# Shaping a nanobody against a cobalamin adenosyltransferase-like protein

The starting design is a nanobody that rests its CDR1 and CDR3 loops against a cobalamin adenosyltransferase-like domain-containing protein from Pyrodictiaceae. All structures and changes in binding described here come from computation, not experiment.

Target sequence: MPSAGGSCIGLETEALIAGRLVRLPKHSPVIEFYGVLEEAEALIARARVQLEPRDPGLAERLYKLQRAVRLLPGVLAGSVDPREPLRFIEEAGEGLEQPSGWSLTGCTPEDPDIVLAMTRLRAGDRLVARAHSEGVIPRDMAQLLSVLLERASYTLYTIHWSLCAKAPASQKLTARSILELA

Starting nanobody: EVQLQASGGGFVQPGGSLRLSCAASGYTFSSYAMGWFRQAPGKEREFVSAISNDSDGSTYYADSVKGRFTISRDNSKNTVYLQMNSLRAEDTATYYCAPILHGFLDSSYYDYDYWGQGTQVTVSS

Numbering runs sequentially along each chain, and residues are the nanobody's unless marked as the target's.

In CDR1, Ser31 and Ala33 pair backbones with target Asp81 and Ser79, while Tyr32 hydrogen-bonds to target Glu84. In CDR3, Leu101, Gly103 and Leu105 pair backbones with target Gly74, Leu16 and Glu14. Framework Tyr60 leans on target Leu16 and Gly19.

Each trial makes two swaps in the template, the best design so far.

## Trial 1: isoleucine in place of Leu105, valine in place of Asp106

Q: Leu105 lies against target Glu14 and Leu21, while Asp106 has no lasting contact. How do two beta-branched residues fare here?

A: Predicted affinity falls sharply, and the template stands. No reliable bound arrangement emerges, so the cause is unclear.

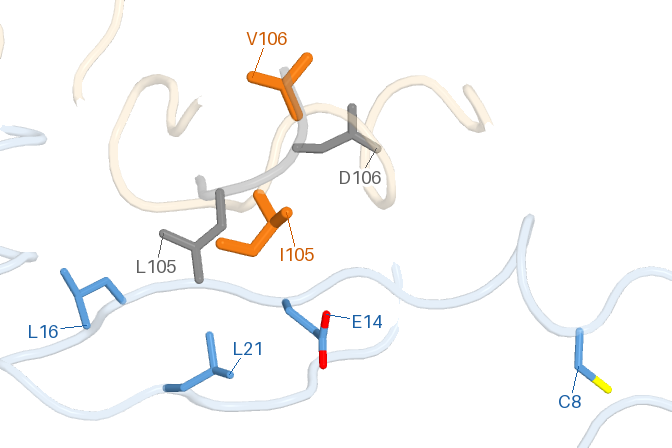
Isoleucine and valine replace Leu105 and Asp106 near target Glu14 and Leu21, with old side chains gray, new ones orange and target residues blue. Only one of the repeated predictions is pictured each time, with dashes for its possible hydrogen bonds; only those that persist from model to model count as bonds in the text.

## Trial 2: methionine in place of Gly103, leucine in place of Tyr109

Q: Gly103 offers only its backbone to target Leu16, and Tyr109 grazes target Thr13. What do these swaps bring?

A: Predicted affinity holds about level, and the template stays. Met103 reaches target Val30, Tyr34, Pro73 and Leu76, but Ile100 and Leu105 lose backbone hydrogen bonds, perhaps cancelling the gain.

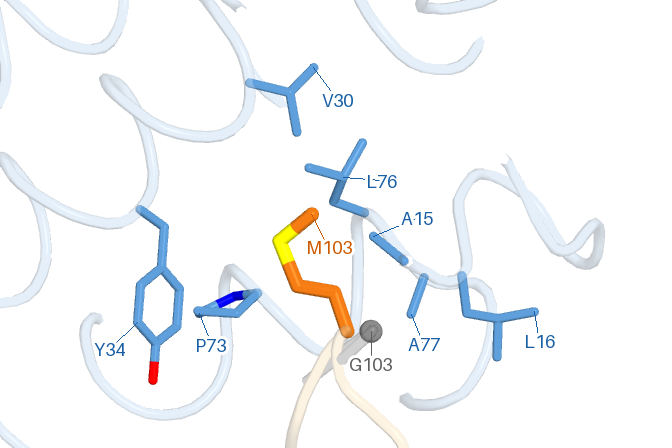
Methionine replaces Gly103 near target Val30, Tyr34, Pro73 and Leu76.

## Trial 3: isoleucine in place of Phe104, valine in place of Leu105

Q: Phe104 touches target Thr13, Ile31 and Tyr34, and Leu105 touches target Glu14 and Leu21. What if both shrink?

A: Predicted binding hardly moves, and neither swap is kept. Ile104 retains only target Tyr34, and Val105 only target Glu14. His102 settles against target Tyr34 and Pro73, which may compensate.

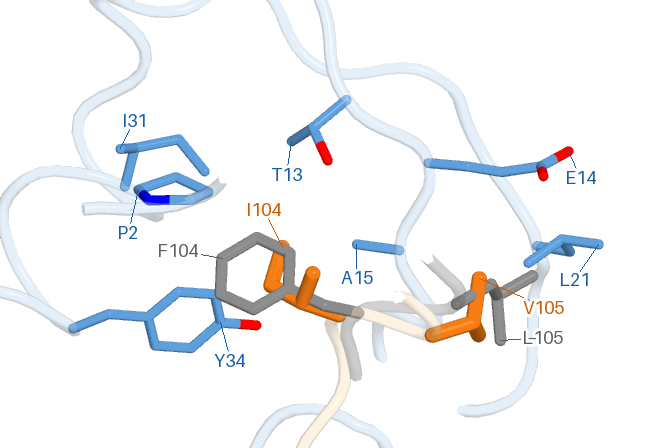
Isoleucine and valine replace Phe104 and Leu105 near target Glu14, Ile31 and Tyr34.

## Trial 4: threonine in place of Ile100, alanine in place of Asp106

Q: Ile100 sits against target Leu16 and Ser79, while Asp106 has no regular partner. What follows from changing both?

A: The pair is predicted to diminish binding greatly and is dropped. The complex is uncertain, though polar threonine may suit target Leu16 less than isoleucine does.

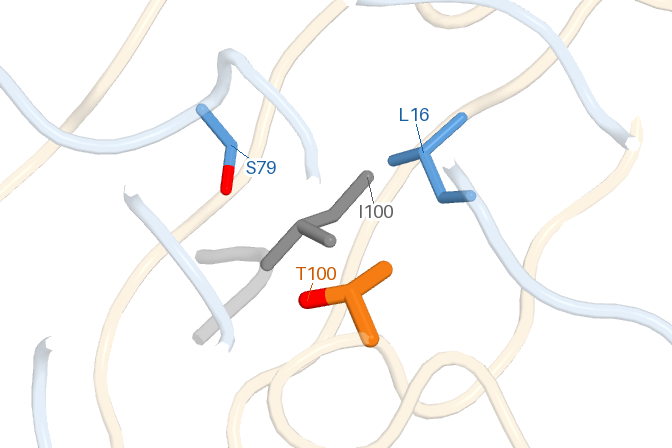
Threonine replaces Ile100 beside target Leu16 and Ser79.

## Trial 5: threonine in place of Asn53, leucine in place of His102

Q: Asn53 skims the target's Gly78–Asp81 loop, and His102 brushes the area around target Pro73. Does changing such light contacts matter?

A: Predicted affinity falls steeply, leaving the template as it is. Without a trustworthy structure, neither swap can be singled out.

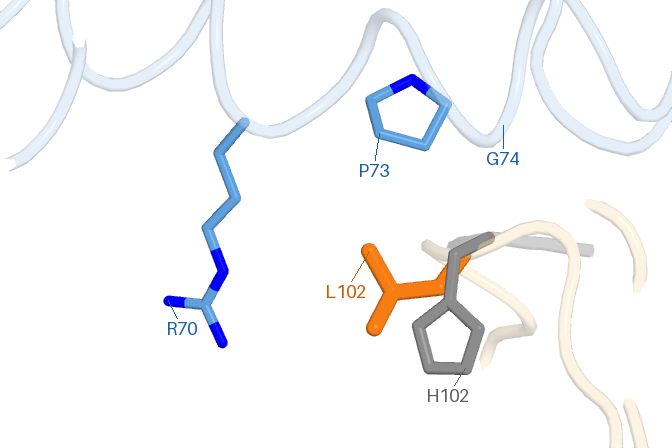
Leucine replaces His102 near target Arg70, Pro73 and Gly74.

## Trial 6: isoleucine in place of Thr28, glutamine in place of Ala33

Q: Thr28 just reaches target Glu84, and Ala33 nestles against target Ser79. What do larger side chains do?

A: They are predicted to diminish binding and are set aside. The nanobody's placement is doubtful, but glutamine might crowd the backbone pairing with target Ser79.

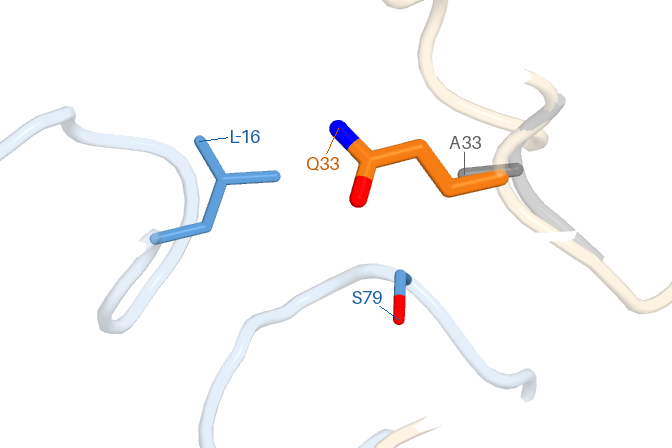
Glutamine replaces Ala33 near target Leu16 and Ser79, with the variant overlaid on the template's pose.

## Trial 7: glutamine in place of Ser31, isoleucine in place of Leu101

Q: These residues pair backbones with target Asp81 and Gly74, and Ser31 also touches target Glu84. Do their side chains matter?

A: Predicted affinity falls a long way, so neither swap survives. No dependable model of the complex shows why.

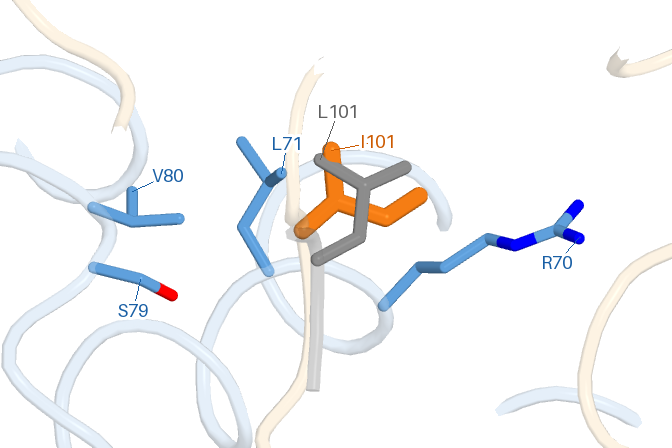
Isoleucine replaces Leu101 near target Leu71 and Val80.

## Trial 8: lysine in place of Asn53, phenylalanine in place of His102

Q: Asn53 and His102 make glancing contacts around target Ser79 and Pro73, respectively. How does extra bulk fare?

A: Predicted affinity falls, and the template remains. Lys53 lies along target Ser79–Asp81 and Phe102 meets target Arg70, but Leu105 releases target Glu14 and Leu21, possibly outweighing those gains.

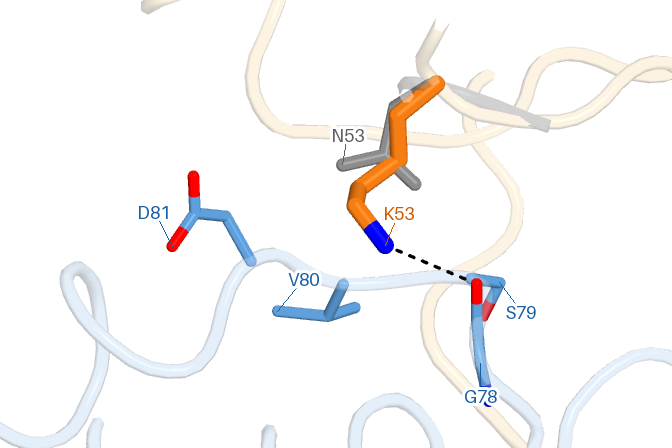
Lysine replaces Asn53 beside target Ser79, Val80 and Asp81.

## Trial 9: alanine in place of Leu101, leucine in place of Phe104

Q: Leu101 bonds to the backbone of target Gly74, and Phe104 covers target Thr13, Ile31 and Tyr34. What does trimming both do?

A: Predicted affinity rises, and this becomes the template. Ala101 keeps the backbone bond, Leu104 fits against target Ala15, Ile31 and Tyr34, and His102 gains target Tyr34 and Pro73. Tyr32 also closes on target Glu84, although Leu105 loses its grip. Leucine may fit the hydrophobic patch better than a rigid ring, but neither swap is tested alone.

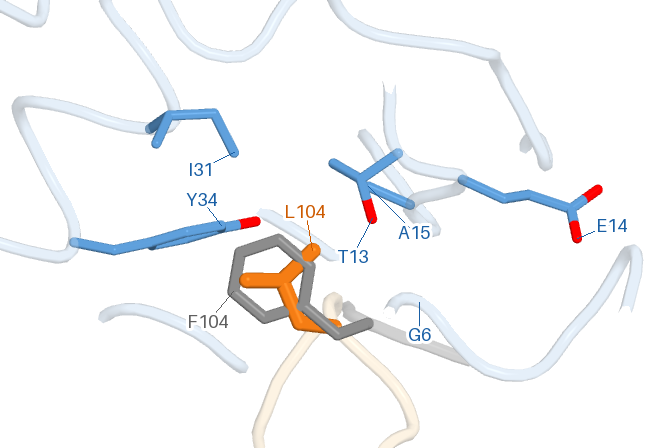
Leucine replaces Phe104 near target Ala15, Ile31 and Tyr34.

## Trial 10: phenylalanine in place of Tyr32, tyrosine in place of His102

Q: Tyr32 touches target Val80 and bonds to target Glu84, while His102 rests on target Tyr34 and Pro73. What if one position loses a hydroxyl and the other gains one?

A: The exchange is predicted to diminish binding severely and is discarded. Tyr102 hydrogen-bonds to target Glu38, and Ser31 to target Glu84, but Phe32 cannot make tyrosine's bond, a plausible cost.

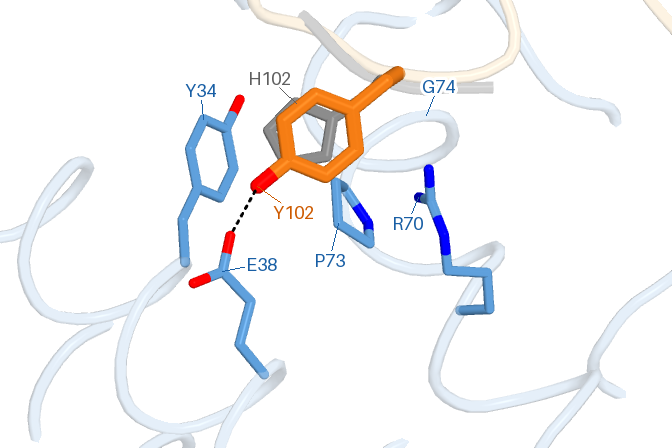
Tyrosine replaces His102 near target Tyr34, Glu38 and Pro73.

## Trial 11: serine in place of Thr28, glutamate in place of Asp111

Q: Thr28 grazes target Glu84, and Asp111 grazes target Arg70. What comes of two conservative swaps?

A: Predicted affinity falls sharply, and both are dropped. Neither new residue holds the target, and Tyr32 lets go of target Glu84, which may explain the fall.

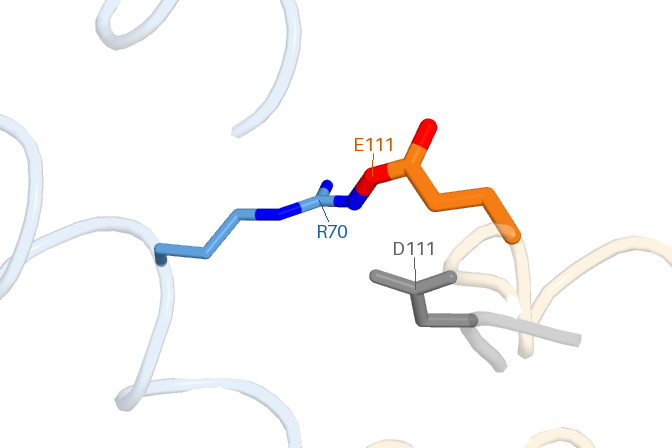
Glutamate replaces Asp111 near target Arg70, with the template overlaid on the new pose.

## Trial 12: proline in place of Ser55, glutamine in place of Tyr110

Q: Ser55 has no persistent contact, and Tyr110 only brushes target Arg70. What happens at this periphery?

A: The swaps are predicted to boost binding, and both join the template. Neither engages the target, so contacts offer no explanation. Proline might stiffen CDR2.

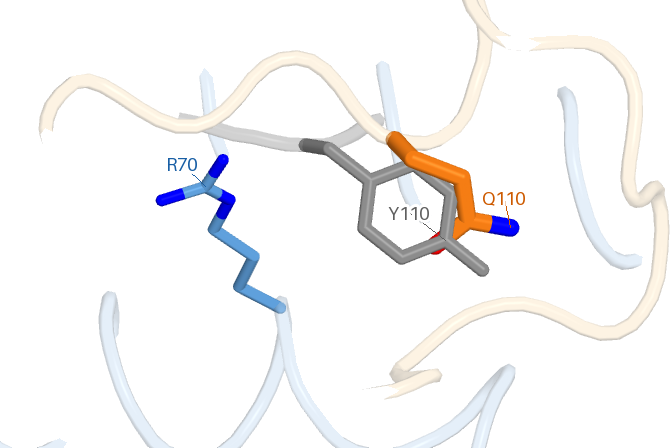
Glutamine replaces Tyr110 near target Arg70.

## Trial 13: alanine in place of Ser31, tyrosine in place of Leu105

Q: Ser31 meets target Asp81 and Glu84, while Leu105 now scarcely reaches target Leu21. What if one shrinks and the other grows?

A: Predicted affinity falls heavily, so the template is unchanged. Ala31 preserves serine's contacts and Tyr105 finds target Leu16, but Tyr60 loses target Leu21 and Leu104 loses target Ile31. The new ring may displace its neighbours.

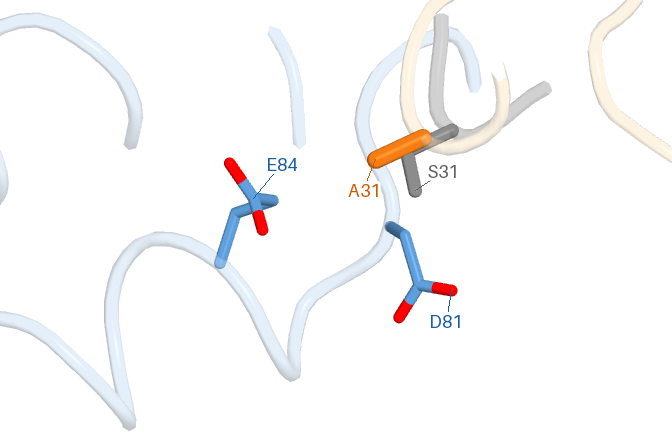
Alanine replaces Ser31 beside target Asp81 and Glu84.

## Trial 14: arginine in place of Thr28, leucine in place of Ala101

Q: Thr28 lightly touches target Glu84, and Ala101 pairs with target Gly74. What do a positive charge and a restored leucine do?

A: Predicted affinity rises, giving a new template. Arg28 forms a salt bridge with target Glu84, despite the like charge of target Arg87 nearby, and Ser31 adds a hydrogen bond to that glutamate. Leu101 keeps the backbone bond. The charge pairing probably helps, though leucine may contribute.

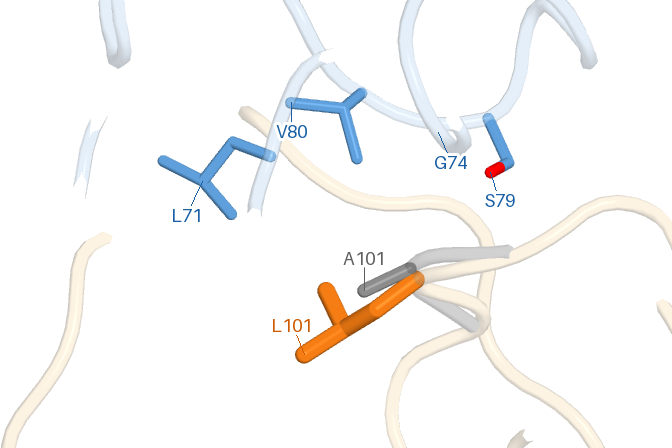
Leucine replaces Ala101 near target Leu71, Gly74 and Val80.

## Trial 15: phenylalanine in place of Tyr32, glutamate in place of Gly103

Q: Tyr32 hydrogen-bonds to target Glu84, and Gly103 to target Leu16. How does the interface respond?

A: This pair is predicted to diminish binding greatly and is not kept. Glu103 contacts target Ile17, Val30, Pro73, Leu76 and Ala77, and Leu105 regains target Glu14. However, Phe32 lacks the hydrogen bond and Leu104 leaves target Tyr34. Burying a charge among nonpolar residues probably adds to the cost.

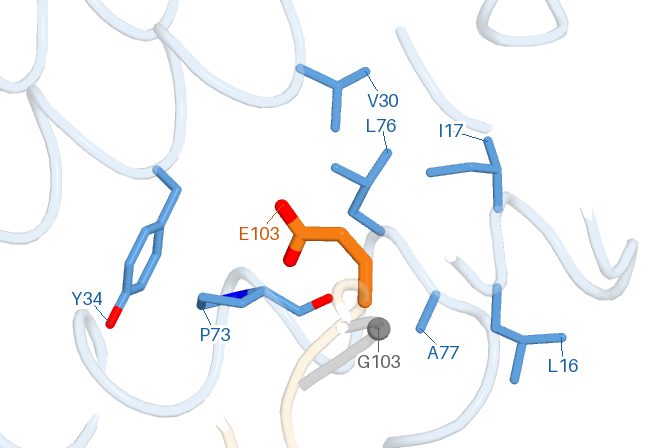
Glutamate replaces Gly103 near target Ile17, Val30, Pro73 and Leu76.

## Trial 16: aspartate in place of Asn53, glutamine in place of Leu105

Q: Asn53 skims target Gly78, Ser79 and Asp81, and Leu105 brushes target Glu14 and Leu21. What does greater polarity bring?

A: Predicted affinity falls steeply, and the template stays. The bound structure is unreliable, so repulsion between Asp53 and target Asp81 is only a guess.

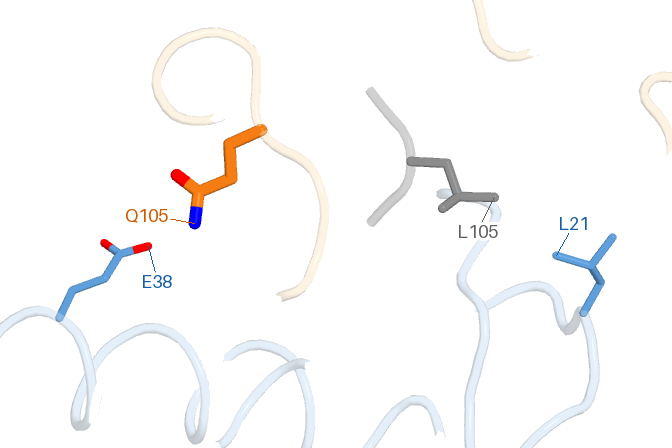
Glutamine replaces Leu105 near target Leu21 and Glu38, with the variant overlaid on the template's pose.

## What this target wants

The best design comes from trial 14, with predicted affinity far above the start. It carries Arg28, Pro55, Leu104 and Gln110.

Final nanobody: EVQLQASGGGFVQPGGSLRLSCAASGYRFSSYAMGWFRQAPGKEREFVSAISNDPDGSTYYADSVKGRFTISRDNSKNTVYLQMNSLRAEDTATYYCAPILHGLLDSSYQDYDYWGQGTQVTVSS

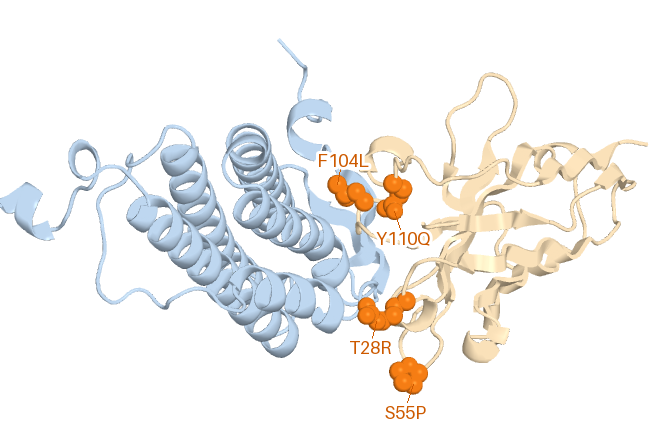
The final complex shows the target in pale blue, the nanobody in pale orange and side chains changed from the start as orange spheres.

The predictions favor hydrogen-bond donors and positive charge around target Glu84, supplied by Arg28, Ser31 and Tyr32. They also favor leucine at 104 against target Ala15, Ile31 and Tyr34, with His102 beside target Pro73 and aromatic Tyr60 over target Leu16 and Leu21. Small Ala33 and Gly103 and hydrophobic Ile100 and Leu101 provide backbone hydrogen bonds. Pro55 and Gln110 are favored together without lasting contact.

Because swaps come in pairs, individual roles remain inferences. Still, the predictions argue against removing Tyr32's hydroxyl, burying a charge at 103, or adding bulk that gains new contacts at the expense of established ones.